Target, the TnpV protein from Agathobacter rectalis: MNMELDYMQSGDYLIPNIVPNQQSNEPLGRMARLHRRWLETKHHGNFTALLMQGVLEDTCLEVGHKAEAEIDRLMEKMMKEENVTEELKRQDQMEWVRQVNNIKARAEEIVLETIVYTL

Starting nanobody, numbered sequentially along the chain: QVQLQESGGGLVQAGGSLRLSCAVSGIAASDINVYWYRQAPGKQRELVAIIFTDGEANYADSAKGRFTISRDNTKNTVYLQMDNLKPEDTAVYYCNAYVDDDEYWGQGTQVTVSS

Folding the sequences together gives this model.
Amino acid sequence: MNMELDYMQSGDYLIPNIVPNQQSNEPLGRMARLHRRWLETKHHGNFTALLMQGVLEDTCLEVGHKAEAEIDRLMEKMMKEENVTEELKRQDQMEWVRQVNNIKARAEEIVLETIVYTL
Amino acid sequence: QVQLQESGGGLVQAGGSLRLSCAVSGIAASDINVYWYRQAPGKQRELVAIIFTDGEANYADSAKGRFTISRDNTKNTVYLQMDNLKPEDTAVYYCNAYVDDDEYWGQGTQVTVSS
């Protein structure tokens, strides 16, 4: 697709001002960085193709956003399933923190294997 | 006392099938999330599949389309049906669960896929 061609003036002539596809300015979060590194080290052909198409960072951002949304969903689900509640927090805050941290670690592992480390 | 016990591993030719079992004792299998992991020699342990208490199943990319996790509440057992097996599926397979603050693992069952 011809996204947009503009011209710049050079004396009496107009010449094409060709710019590459621009990607989001958003910095990559942790999950997006892990996806990028995984592509670069384990799937270099895909990495290079996305880079040459000018969509590598946007692709990694999309994976990162999807991963973070899924972590949030799994956290809510697993806390409910494992009875990690506000009542537990009131009764024993240290135990609540321990269980929440354990659940988060497990949710992140699931998301790494089901979203981040996939093509 | 919560215990997990795997069985059903063995030697199979590529393209074949195996069904692994994770027998759960000391708690209802329907009350816990059950994970299947595998570990090949010299590699890190990796998640294969999970079945949640509500029956939702999630799969690692390497397992999608070939493996199916399921639960039989009457036998208190979680299964991993593995179809179209490949030599790279060769590993020790473990089931795993968390109950409160404690992590439980089975002893593992060896799956060997010959080419």

All structures and outcomes described here were computed with a structural model and have not been verified by measurement.

## Step 1: Y35F

Y35F in CDR1 was predicted to weaken binding greatly. The tyrosine had hydrogen-bonded to target R106 and packed against I110. Phenylalanine kept the ring but lacked the hydroxyl, and the model could no longer place the nanobody reliably. The starting design may have depended on that polar contact, and it remained the parent.

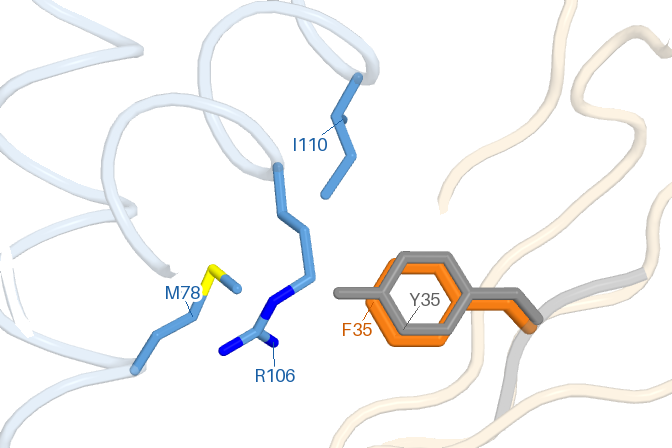
Y35F beside target M78, R106 and I110, with the old side chain in gray, the new one in orange and target residues in blue. These views use one predicted model apiece and draw its polar contacts as dashes; a bond that most other predictions lack is treated as absent in the text.

## Step 2: Y98E

With Y98E in CDR3, the design was expected to be a much weaker binder. Y98 had rested against target N102 and R106, whereas the glutamate formed a salt bridge with target R36 in a different pose. A negative charge might seem to suit R106, but it apparently could not replace the ring's packing.

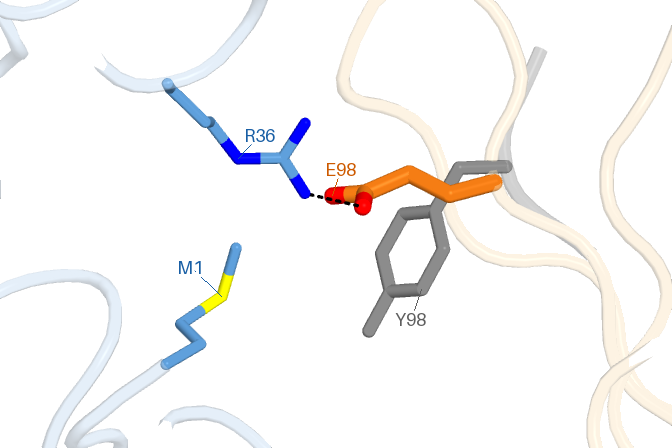
Y98E with target M1 and R36, the old binder laid onto the new pose.

## Step 3: D54T

D54T in CDR2 was predicted to bind worse. The aspartate had formed a salt bridge with target K77 while lying near the like-charged E81. Threonine made no lasting contact, and the pose changed. The attraction to K77 probably outweighed any repulsion from E81.

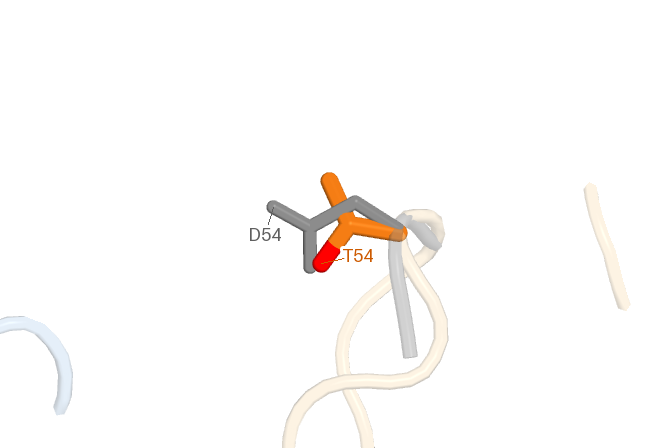
D54T, the old binder laid onto the new pose, with no target residue close enough to draw.

## Step 4: E56T, N58H and D100S

Together, E56T and N58H in CDR2 and D100S in CDR3 were far inferior by the score. E56 had formed salt bridges with target R73 and K77, despite the nearby E70. N58 had only grazed the target, and D100 had made no stable contact. The variant had no dependable pose. Losing the salt bridges was a plausible cause, but the three substitutions could not be separated.

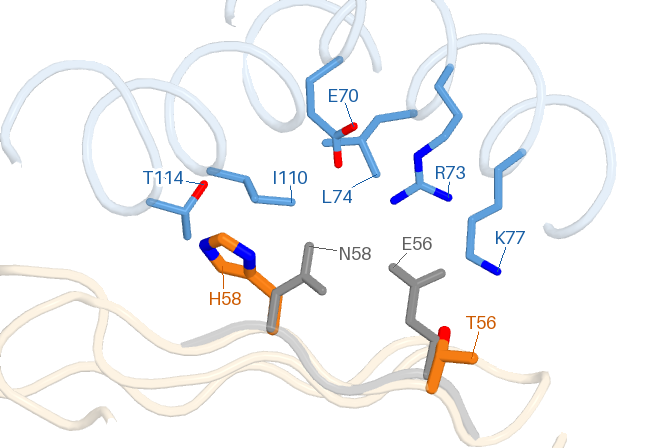
N58H and E56T with target E70, R73, L74, K77, I110 and T114, the variant laid onto the parent's pose.

## Step 5: I50W

I50W in CDR2 was predicted to weaken binding severely. The isoleucine had lightly touched target I110, and with tryptophan no convincing pose emerged. That light contact may not have left room for a large, rigid ring system.

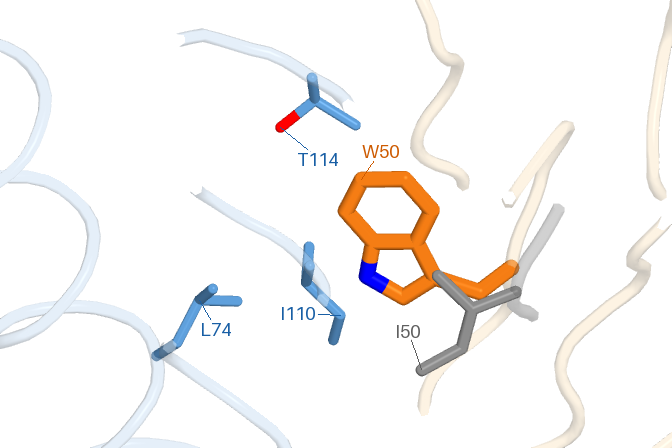
I50W near target L74, I110 and T114.

## Step 6: F52I

F52I, also in CDR2, gave what was expected to be a far weaker binder. The phenylalanine had packed against target L74, K77, M78 and E81. Isoleucine merely brushed target A49 and Q53 in another pose. Although still hydrophobic, it probably lacked the broad face needed to cover this stretch of helix.

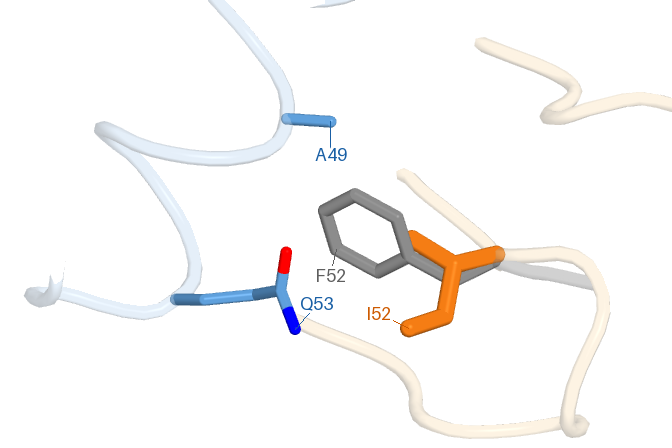
F52I with target A49 and Q53, the old binder laid onto the new pose.

## Step 7: V99E

The CDR3 substitution V99E was inferior by the score. Neither valine nor glutamate touched the target consistently, so the contacts did not explain the result. Another negative charge just before the binder's run of aspartates may have disturbed the loop.

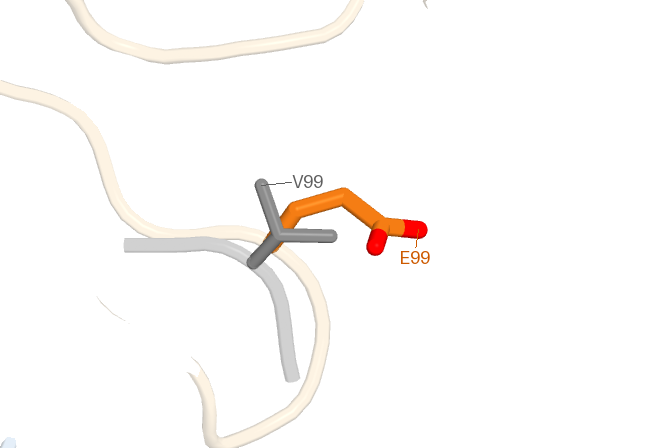
V99E, with no target residue close enough to draw.

## Step 8: D101I

D101I in CDR3 was predicted to bind much worse. The aspartate had packed against target R98 and formed a salt bridge with it, while sitting near the like-charged E95. With isoleucine, the placement of the nanobody became uncertain. This side chain seemingly offered too little in return for the lost ion pair. The starting design was still the parent.

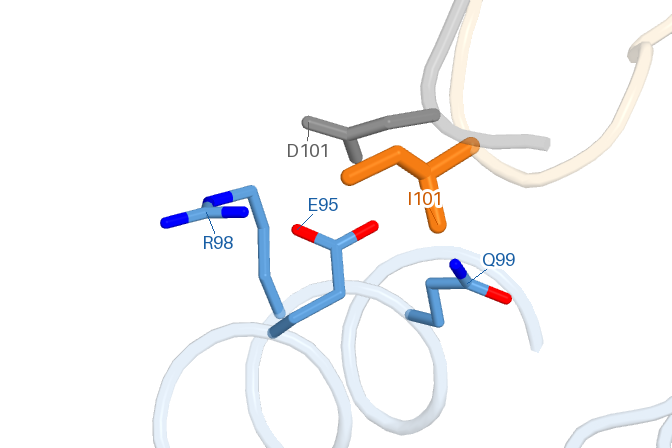
D101I with target E95, R98 and Q99, the variant laid onto the parent's pose.

## Step 9: Y59I

Y59I in CDR2 was predicted to strengthen binding. Both side chains only skimmed target T114, but new packing appeared elsewhere: framework L47 against target E109, and binder N58 against target I110. The benefit was probably indirect, with neighboring residues settling closer to the helix. This variant became the parent.

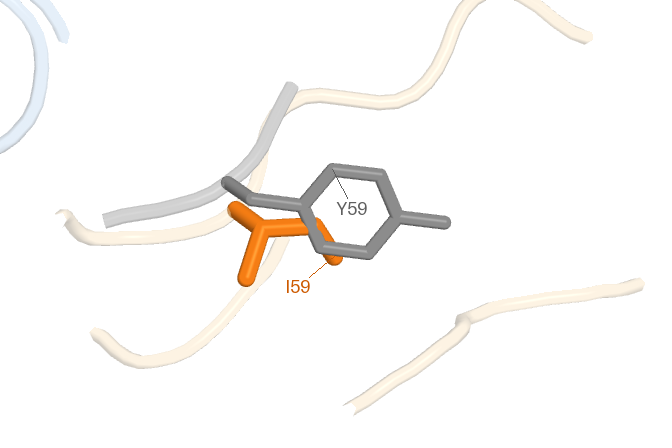
Y59I, with no target residue close enough to draw.

## Step 10: Y35E

On the new parent, Y35E was far inferior by the score. The tyrosine's hydrogen bond to target R106 was lost, and no reliable pose remained. Glutamate could in principle pair with arginine, but a charge may have been costly so close to the hydrophobic M78 and I110 of the target.

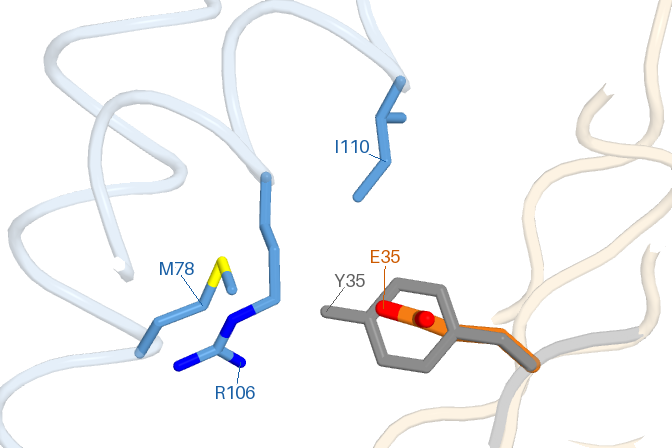
Y35E with target M78, R106 and I110, the variant laid onto the parent's pose.

## Step 11: D101F

D101F was expected to make a stronger binder. It gave up the salt bridge with target R98, removed the like-charge approach to E95, and packed against target L88, E95 and Q99. Since isoleucine had fared badly here, albeit on an earlier parent, the gain probably reflected the ring's reach and shape more than hydrophobicity alone. D101F was carried forward.

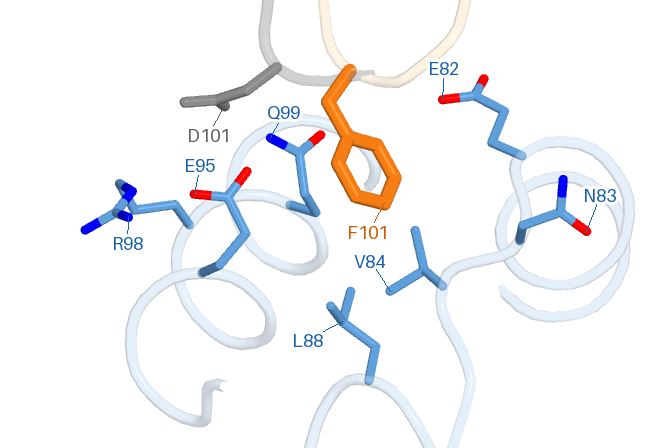
D101F among target E82, N83, V84, L88, E95, R98 and Q99.

## Step 12: N33S, N58S and I59V

The combination of N33S in CDR1 with N58S and I59V in CDR2 was predicted to bind better. S33 preserved the hydrogen bond to target E81. Position 58 exchanged packing on target I110 for a light touch on T114, and position 59 still just grazed T114. Meanwhile, binder F52 and T53 gained packing on E81, and T53 added a backbone hydrogen bond to it.

The smaller side chains may have let CDR2 sit closer, though no single substitution could be credited. All three entered the parent.

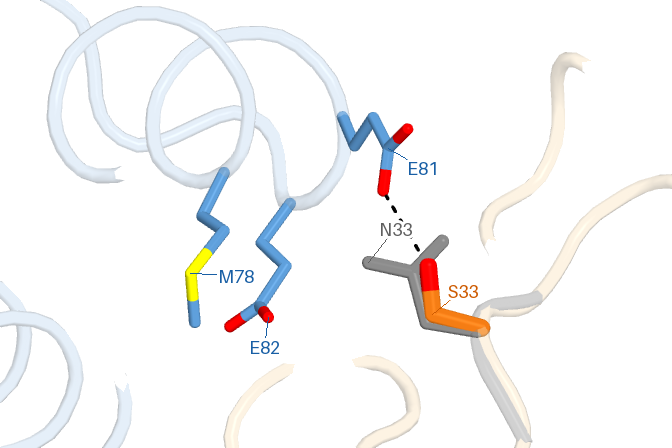
N33S beside target M78, E81 and E82.

## Step 13: Y35V

Y35V left predicted binding about the same. The tyrosine had hydrogen-bonded to and packed on target R106, while valine made no persistent contact. Binder Y98 gained packing on target N102. The hydrogen bond was thus dispensable here, in contrast to what Y35F had suggested, perhaps because the interface now had more support elsewhere. The parent was retained.

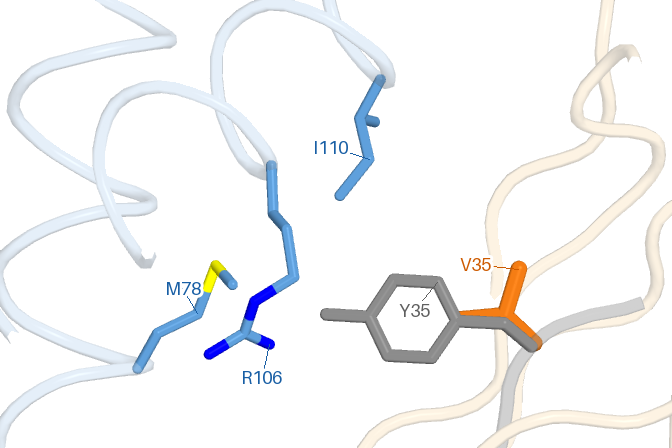
Y35V near target M78, R106 and I110.

## Step 14: Y35W

By the score, Y35W was roughly level with the parent. Tryptophan replaced the hydrogen bond to target R106 with broader packing on M78, R106 and I110. Binder Y98 gained contact with target N102, but F52 lost its packing on M78. The gains and losses may have cancelled, and Y35 stayed.

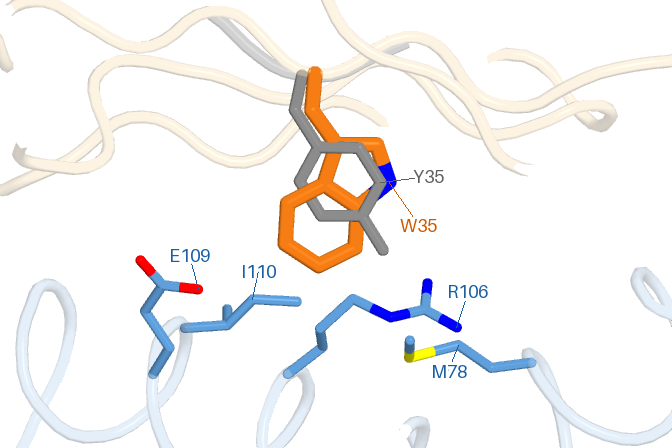
Y35W with target M78, R106, E109 and I110.

## Step 15: S58R

S58R was predicted to weaken binding markedly. Serine had just reached target T114, whereas arginine packed on target T48 in a shifted pose. The long, charged side chain probably did not fit the original arrangement.

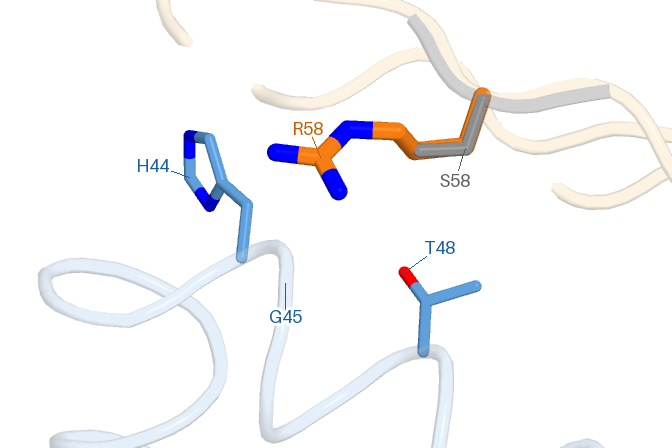
S58R with target H44, G45 and T48, the old binder laid onto the new pose.

## Step 16: I50Y

The I50Y variant was expected to be a much weaker binder. Tyrosine packed on target I110, as isoleucine did in this parent, but binder Y35 lost its hydrogen bond to R106, and F101 traded packing on target E95 for N83. As with tryptophan, a bulky ring here seemed to disturb the wider fit.

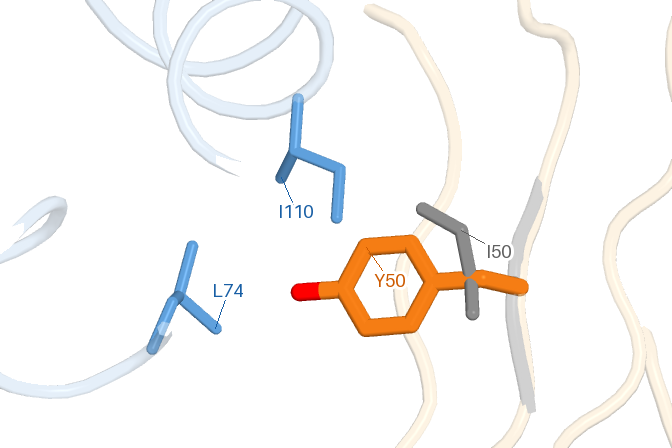
I50Y beside target L74 and I110.

## Step 17: T53Q

T53Q in CDR2 made no appreciable difference to predicted binding. Both residues packed on target E81 and hydrogen-bonded to it through their own backbone. Glutamine replaced threonine's other hydrogen bond with one to the backbone of E81, apparently an even exchange, and the parent was kept.

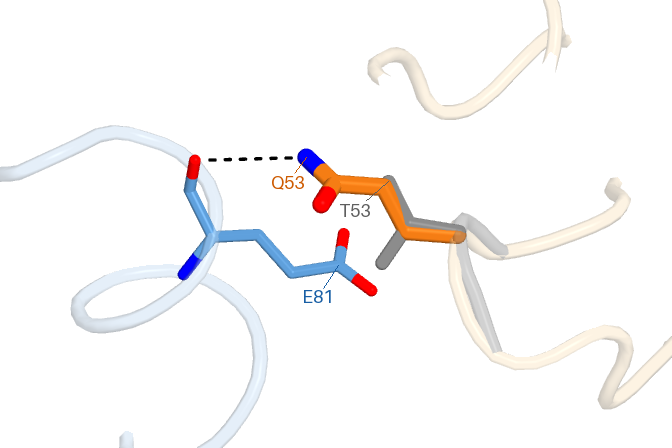
T53Q beside target E81.

## The resulting design

The best design came from step 12 and differed from the start by N33S, N58S, Y59V and D101F. It was predicted to bind far better than the starting nanobody, with a confidently modelled interface.

Its sequence: QVQLQESGGGLVQAGGSLRLSCAVSGIAASDISVYWYRQAPGKQRELVAIIFTDGEASVADSAKGRFTISRDNTKNTVYLQMDNLKPEDTAVYYCNAYVDFDEYWGQGTQVTVSS

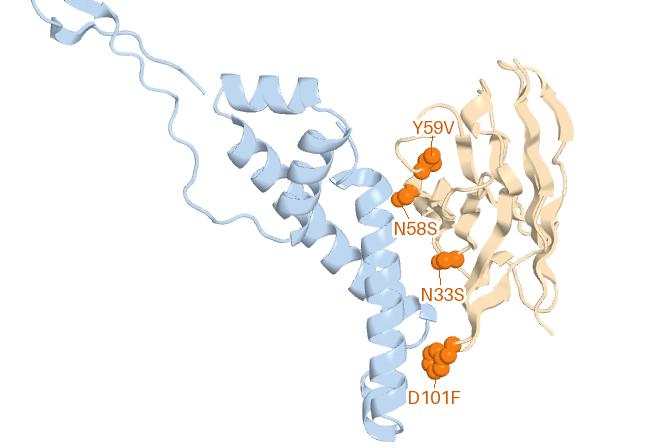
The whole final complex, with the target in pale blue, the binder in pale orange and side chains that differ from the start as orange spheres.

## What the predictions favored

Along the target helix carrying R73 to E81, the predictions favored an aromatic ring at binder position 52, covering L74, K77, M78 and E81. Around it, acidic residues at 54 and 56 paired with target K77 and R73, and polar residues at 33 and 53 hydrogen-bonded to E81.

Against target R106 to I110, they favored tyrosine at binder position 98 and the compact isoleucine at 50. Framework Y37 and L47 also contacted this helix, although neither was varied. Position 35 accepted tyrosine, valine or tryptophan in the improved design, while phenylalanine and glutamate had fared badly in earlier parents. At 101, phenylalanine packing on target L88, E95 and Q99 was preferred to the original salt bridge. Small side chains at 58 and 59 accompanied the best predicted fit.

The changes to avoid were large rings at binder position 50, isoleucine at 52 or 101, arginine at 58, glutamate at 35, 98 or 99, and loss of the CDR2 salt bridges.